Side-chain preferences of a minibinder against a mycobacterial SnoaL-like protein

The starting design is a helical binder of 63 residues that rests its second and third helices against a SnoaL-like domain-containing protein from Mycobacteriaceae. All structures and binding effects described here come from computation, not measurement.

Target sequence: MRPVGSSLHCFPPRPAPRAALPQYFFLSGWPTVRSVESPDPAGTGVVERYLQCLAAHDWDGLAGTIADDGLTREGPFRDVIEGKAEYLDYLRRVLTELPGHRLEVQRVSHVDAGRCYVELTEAFDIDGATRRWPECILFERGGDGLISHISVFFKQGR

Starting binder: EKSPREKILALLEEVLASGKPKRPEEILEEVHRRIMKDKNFAKLIPYFLLMFDELIEIIRERQ

The predicted pose of the binder on its target:
Amino acid sequence: MRPVGSSLHCFPPRPAPRAALPQYFFLSGWPTVRSVESPDPAGTGVVERYLQCLAAHDWDGLAGTIADDGLTREGPFRDVIEGKAEYLDYLRRVLTELPGHRLEVQRVSHVDAGRCYVELTEAFDIDGATRRWPECILFERGGDGLISHISVFFKQGR
Amino acid sequence: EKSPREKILALLEEVLASGKPKRPEEILEEVHRRIMKDKNFAKLIPYFLLMFDELIEIIRERQ
Repeated sequence: MRPVGSSLHCFPPRPAPRAALPQYFFLSGWPTVRSVESPDPAGTGVVERYLQCLAAHDWDGLAGTIADDGLTREGPFRDVIEGKAEYLDYLRRVLTELPGHRLEVQRVSHVDAGRCYVELTEAFDIDGATRRWPECILFERGGDGLISHISVFFKQGR
Repeated sequence: EKSPREKILALLEEVLASGKPKRPEEILEEVHRRIMKDKNFAKLIPYFLLMFDELIEIIRERQ
């Protein structure tokens, strides 16, 4: 039976949480700490700034990280939002309804000048309890260094 | 008045009754699309996220 959600295949799940990267990443020579502020020559820190602004509900700062034209945000249900203004309105309205919303960033992986993957857990309070949604987000930047495509992938199931 | 959960389940029943999308992921996309048309969609989205596995099981049971 195929897993529900049809997401990209990942691996045998490790149940929770060690939060740490697997040890063999060290053998590849890649940095293993929470990354970081390592400057990206074409758009230094834009994804990190996006995450900071989102966590702080700094909508003006968030807007500054997103391309003015051509934003596509693909959500975890194949739901697509086209346009910077539409996406910012969506975020502002939804996050206002989520008490305790916060981001717990585990890893930021800059693949090249235009692509960055972020592993994080979104948490929020609903029905008197904290809920956690581990996810991966792919950010793509255009030639202006600003975010032009966002793809959200949830970890499926428990 | 209906709770967010009840509204989402009612939307799923409407989509299933229509018979248009048949694949589970397409059914869920249509439910999400209908949620986004609700003026209170922001209150519904968190419940849609929480109910995701349950919605899939309902769809499977109806097939």

From the binder's second helix, E29 forms a salt bridge with target R78, H32 lies against target D79, and M36 meets target Y90. The third helix supplies the rest of the interface. Its F41, A42, K43, I45 and P46 cover a helical stretch of the target, comprising Y90, R93, V94 and E97, and the adjoining L98. Further along, binder Y47, F48, L49, L50 and F52 spread over target F77, I126, R131, W133 and F154, and Y47 hydrogen-bonds to target D127. Every swap below is made in the binder, on the best design so far.

1. Judged against the starting design, the I45->F variant's predicted hold on the target is neither firmer nor looser. Isoleucine rests on target V94, and the larger ring also reaches target F77 as the binder repositions. The added contact brings no evident benefit, so I45 stays.

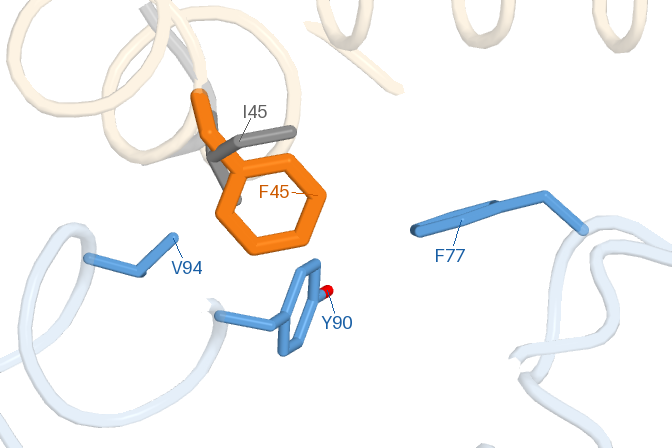
The I45->F swap beside target F77, Y90 and V94, with the old side chain gray, the new one orange and target residues blue. The close-ups each come from a single predicted structure, whose polar contacts are dashed; the text goes by what most predictions agree on, which may be fewer bonds.

2. Relative to the best design so far, R60->W seems to leave predicted complex formation unaffected. The binder settles differently, but neither side chain, near the end of the third helix, keeps in contact with the target. R60 is retained.

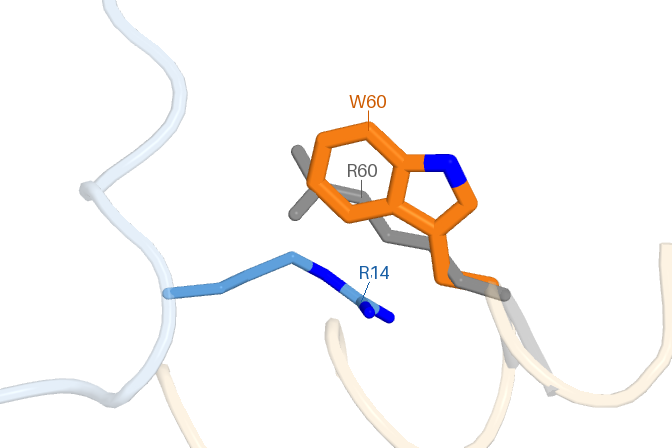
The R60->W swap near target R14, with the old binder laid onto the new pose.

3. For the binder carrying I56->M, the computed association is on par with the best design so far. Neither hydrophobic residue engages the target consistently from this late turn of the helix, and the swap is dropped.

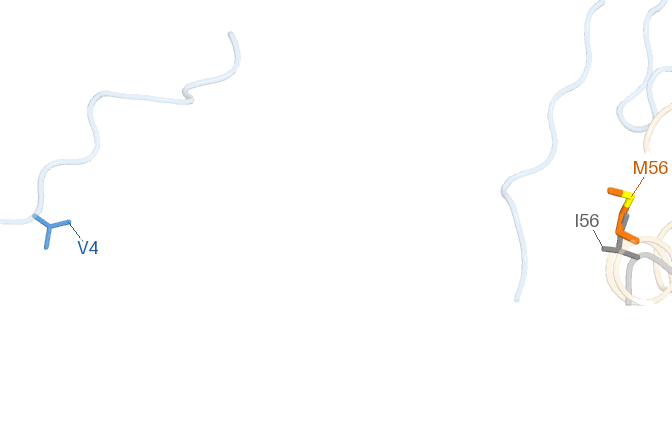
The I56->M swap near target V4.

4. The P46->D variant looks, in the predictions, like a much worse binder than the best design so far. Proline sits against target L98, whereas the variant cannot be placed reliably. A carboxylate would probably shed water here without finding a compensating partner among the hydrophobic side chains. P46 stays.

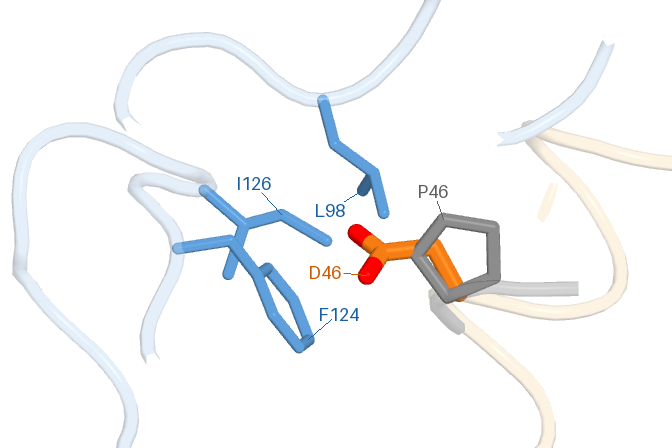
The P46->D swap beside target L98, F124 and I126, with the variant laid onto the earlier design's pose.

5. With K39->E, the binder is expected to bind just as before. Lysine, in the loop preceding the third helix, only grazes target R93, while the glutamate hydrogen-bonds to it through a backbone contact. No salt bridge appears despite the complementary charges, and K39 is kept.

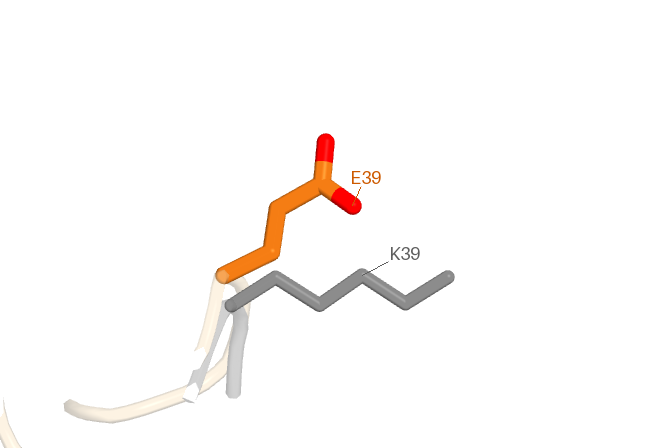
The K39->E swap, with no target residue close enough to be drawn.

6. Judged against the best design so far, the H32->R variant's predicted hold is looser. Histidine lies against target D79, but with arginine the docking becomes uncertain. Although arginine could pair with an aspartate, its length, or repulsion from neighboring target R78, may interfere. H32 remains.

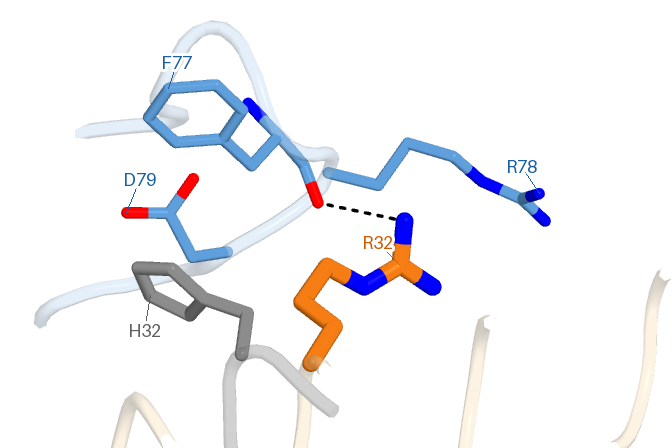
The H32->R swap beside target F77, R78 and D79.

7. The P46->A swap seems to leave modelled complex formation unaffected. Alanine preserves the contact with target L98, although the binder moves. Read alongside step 4, this suggests that a compact nonpolar residue matters more than the proline ring itself. The swap is not adopted here.

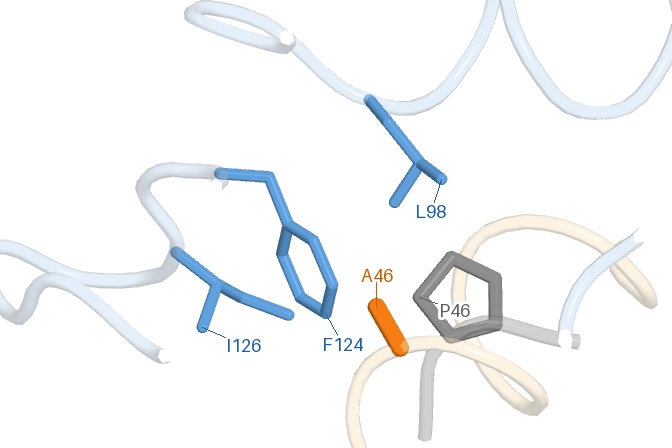
The P46->A swap beside target L98, F124 and I126.

8. For the binder carrying F52->L, the predicted association is favored over the best design so far. Phenylalanine meets target F77, and leucine meets both F77 and W133. As the binder resettles, its E29 also reaches target F77, while its Y47 loses the hydrogen bond to target D127. A branched aliphatic chain may fit between these aromatics better than a rigid ring does. L52 is carried forward.

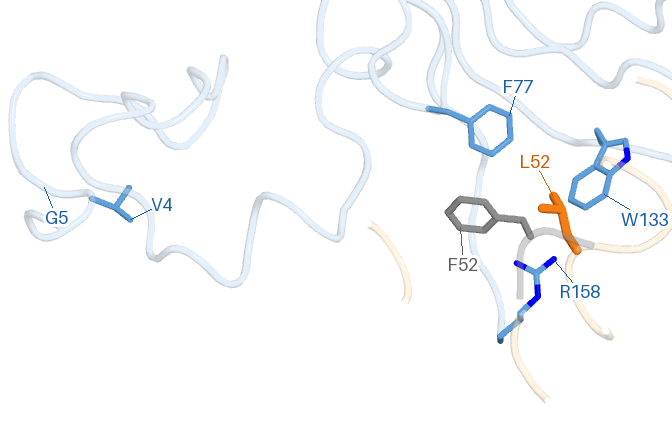
The F52->L swap with target F77, W133 and R158 among the surrounding residues.

9. The L52->E variant looks, by computation, like a far worse binder than the best design so far. Glutamate still touches target F77 and forms a salt bridge with target R158, but gives up W133. Binder H32 also trades its contact with F77 for a hydrogen bond to target D79. The new polar pairings apparently cannot repay the cost of a charge among aromatic rings. L52 stays.

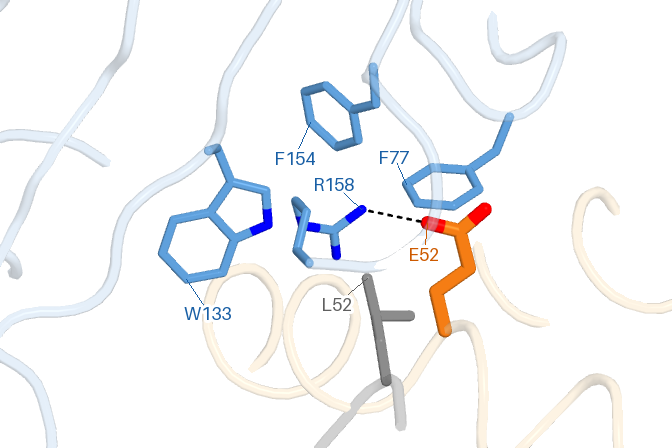
The L52->E swap beside target F77, W133, F154 and R158.

10. With F48->Y, the binder is predicted to bind much less avidly. Phenylalanine lies against target F77, which tyrosine only brushes. The binder is displaced: its L28 reaches F77 and its H32 and M36 gain hydrogen bonds, but its F41 leaves target Y90 and R93. The added hydroxyl plausibly lacks room or a partner, disturbing packing well beyond its own position. F48 is retained.

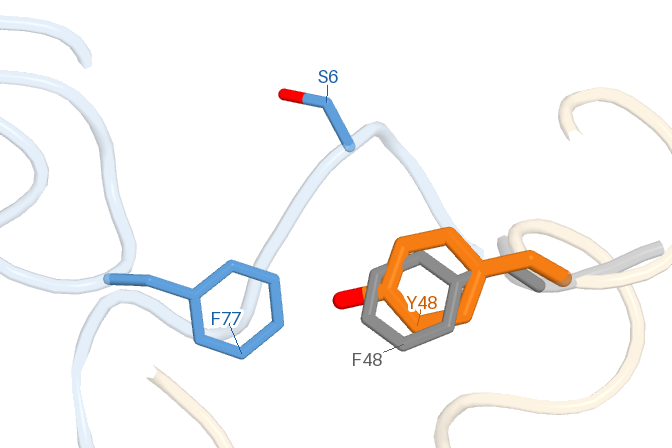
The F48->Y swap beside target S6 and F77, with the old binder laid onto the new pose.

11. Judged against the best design so far, the L52->R variant's modelled hold is much looser. Arginine keeps the contact with target F77 but loses W133, and binder E29 leaves F77, although binder Y47 regains its hydrogen bond to target D127. With both charges now disfavored, position 52 appears to need a hydrophobic side chain. Leucine remains.

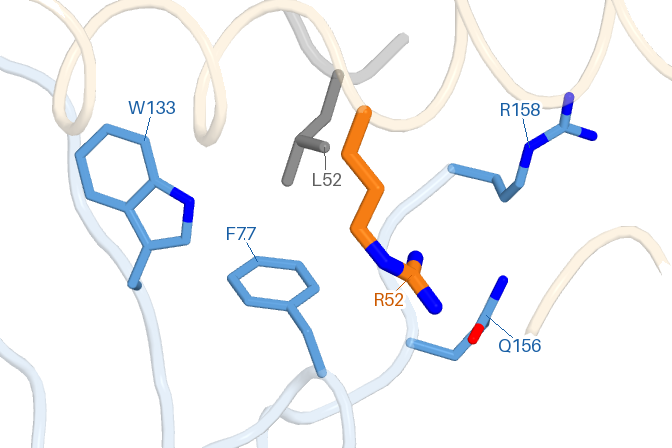
The L52->R swap beside target F77, W133, Q156 and R158.

12. Together, L49->K and D53->E seem to strongly disfavor complex formation in the predictions. Leucine nestles among target F77, W133 and F154, whereas lysine merely skims target E122, F124 and W133. Binder D53 has a salt bridge to target R158 that glutamate does not keep, and the bridge from binder E29 to target R78 also disappears. Losing the leucine's packing is a plausible cause, but the swaps cannot be separated. Neither is kept.

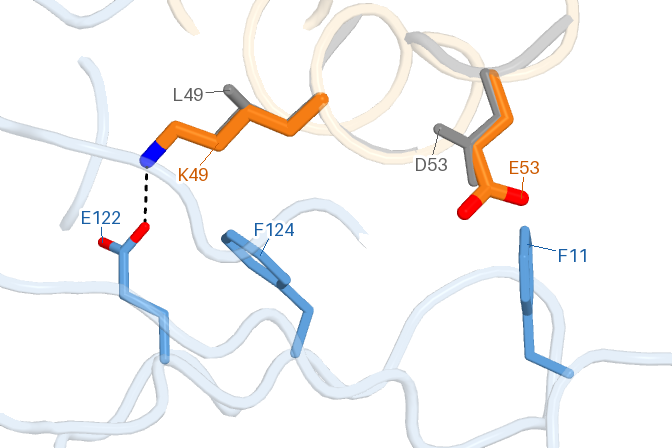
The L49->K and D53->E swaps with target F11, E122 and F124.

13. For the binder carrying L50->G, the computed association is favored over the best design so far. Leucine lies against target I126 and R131; glycine gives up that packing and makes a backbone hydrogen bond with R131. Glycine usually costs helix stability, but removing the side chain may allow a closer approach to this target strand. G50 is carried forward.

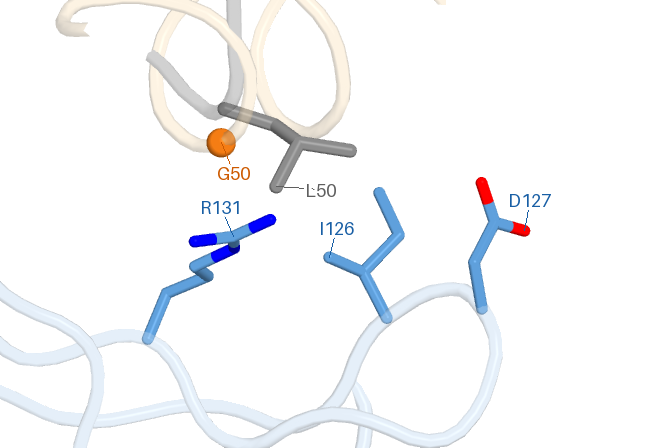
The L50->G swap beside target I126, D127 and R131.

14. The variant with P46->E and R60->T looks like a much worse predicted binder than the best design so far. Proline by now touches target E97, L98 and F124, while R60 has no lasting partner, and the variant finds no dependable placement. An acid at position 46 is the likelier cause given step 4, though this pair does not isolate it. Both swaps are discarded.

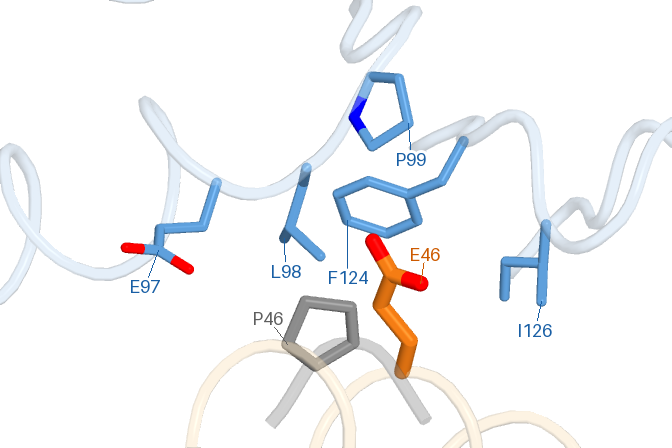
The P46->E swap with target E97, L98, F124 and I126.

15. With E57->D, the binder is expected to bind as it did before. Shortening the acidic side chain preserves its charge, and neither version maintains a target contact. E57 stays.

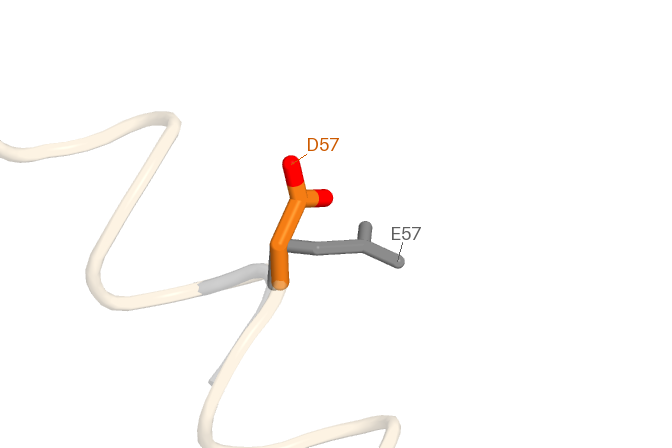
The E57->D swap, with no target residue within drawing range.

16. Judged against the best design so far, the variant with P46->Y and L52->F has a far looser predicted hold. Proline's contacts with target E97, L98 and F124, and leucine's with target F77, give way to an unresolved binding mode. Tyrosine may be too bulky for position 46, but the pair also undoes step 8, so the loss cannot be assigned to either swap. Neither is adopted.

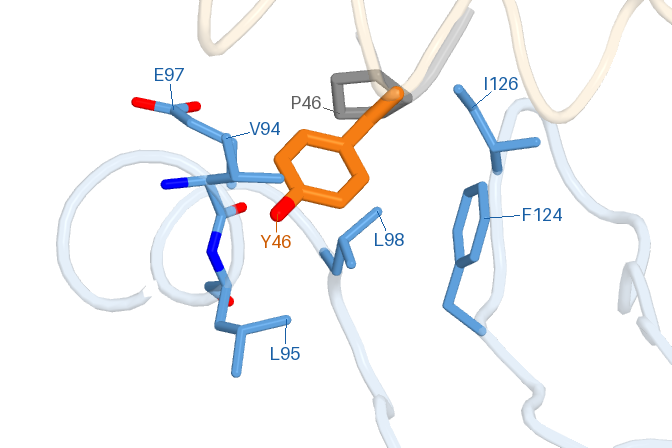
The P46->Y swap among target V94, E97, L98 and F124, with the variant laid onto the earlier design's pose.

17. Relative to the best design so far, D53->P seems to leave computed complex formation unaffected. In this background the aspartate has no persistent target partner, and proline only grazes target W133. The contacts do not explain why a helix-disrupting residue is tolerated. D53 is kept.

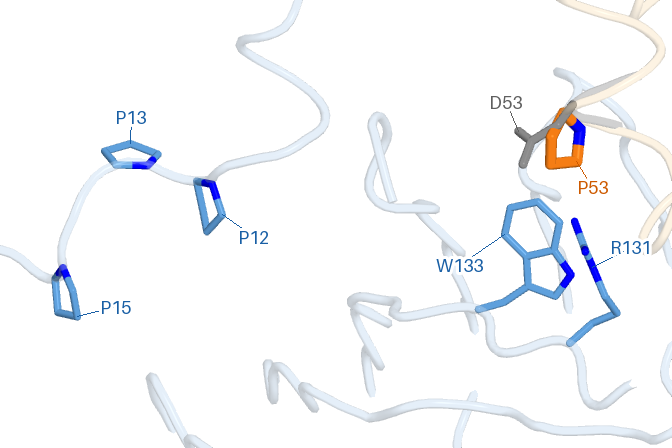
The D53->P swap with target P12, P13, P15, R131 and W133.

18. For the binder carrying F41->W and P46->A, the predicted association is favored over the best design so far. Tryptophan covers target Y90, R93 and V94, as phenylalanine does. Alanine keeps target E97 and L98 but releases F124, and binder K39 loses a backbone hydrogen bond to R93. The broader indole may cover the target helix more fully. However, alanine was neutral only in an earlier background and tryptophan is never tried alone, so the credit belongs to the pair. Both are carried forward.

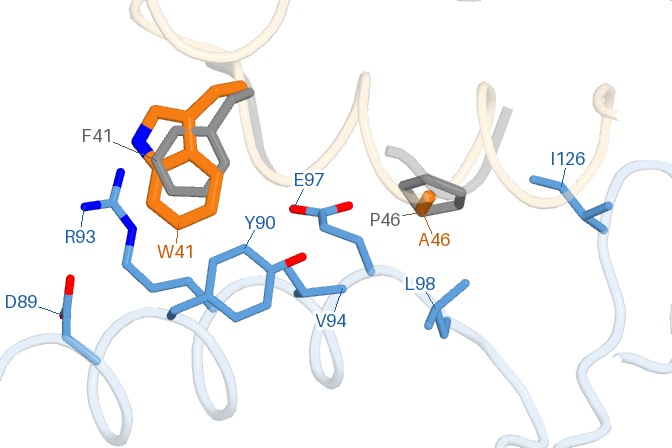
The F41->W and P46->A swaps with target Y90, R93, V94, E97 and L98.

19. The I45->L variant looks, as modelled, like neither a better nor a worse binder than the best design so far. Leucine adds target Y90 to the existing contact with target V94, while binder A42 loses touch with V94. The changes may offset each other, and I45 stays.

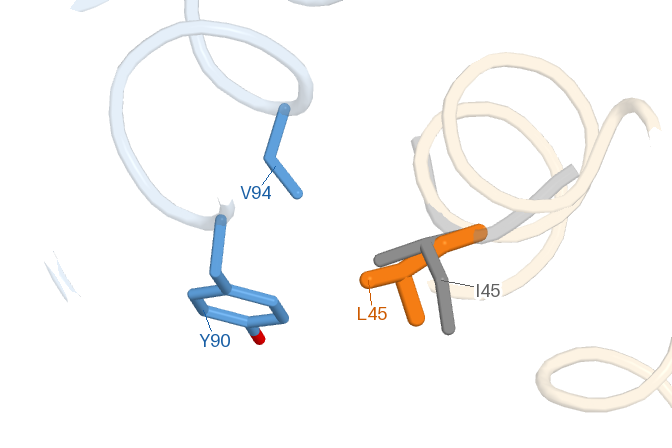
The I45->L swap beside target Y90 and V94.

The best design overall is that of step 18, which combines F41->W, P46->A, L50->G and F52->L. It is predicted to bind far better than the starting design, and its interface is modelled with confidence.

Final binder: EKSPREKILALLEEVLASGKPKRPEEILEEVHRRIMKDKNWAKLIAYFLGMLDELIEIIRERQ

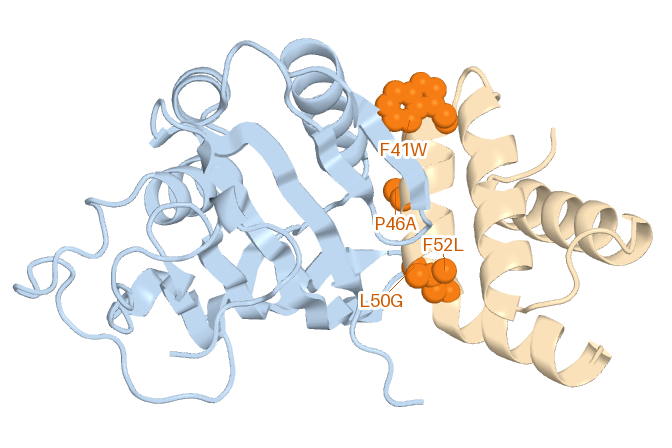
The final complex, with the target pale blue, the binder pale orange and the side chains that differ from the start as orange spheres.

The predictions favor a closely fitted, largely hydrophobic face on the binder's third helix. Around target F77, W133 and F154, they prefer phenylalanine to tyrosine at binder position 48 and leucine to phenylalanine at 52, with L49 retained alongside. Glycine at 50 allows a backbone hydrogen bond with target R131. Over target Y90, R93 and V94, they favor an aromatic residue at 41, with tryptophan doing best when paired with A46, and accept isoleucine, leucine or phenylalanine at 45. Position 46, facing target L98, suits a compact proline or alanine. On the second helix, E29 and H32 cover target F77 to D79, and histidine is preferred to arginine at 32.

The predictions disfavor either charge at 52, even when a salt bridge results, and aspartate at 46. On the weaker evidence of paired swaps, they also discourage glutamate or tyrosine at 46 and lysine at 49. The single swaps at 39, 53, 56, 57 and 60 make little predicted difference, so the choices that appear to matter most are the size and polarity of the side chains facing the target's hydrophobic patches.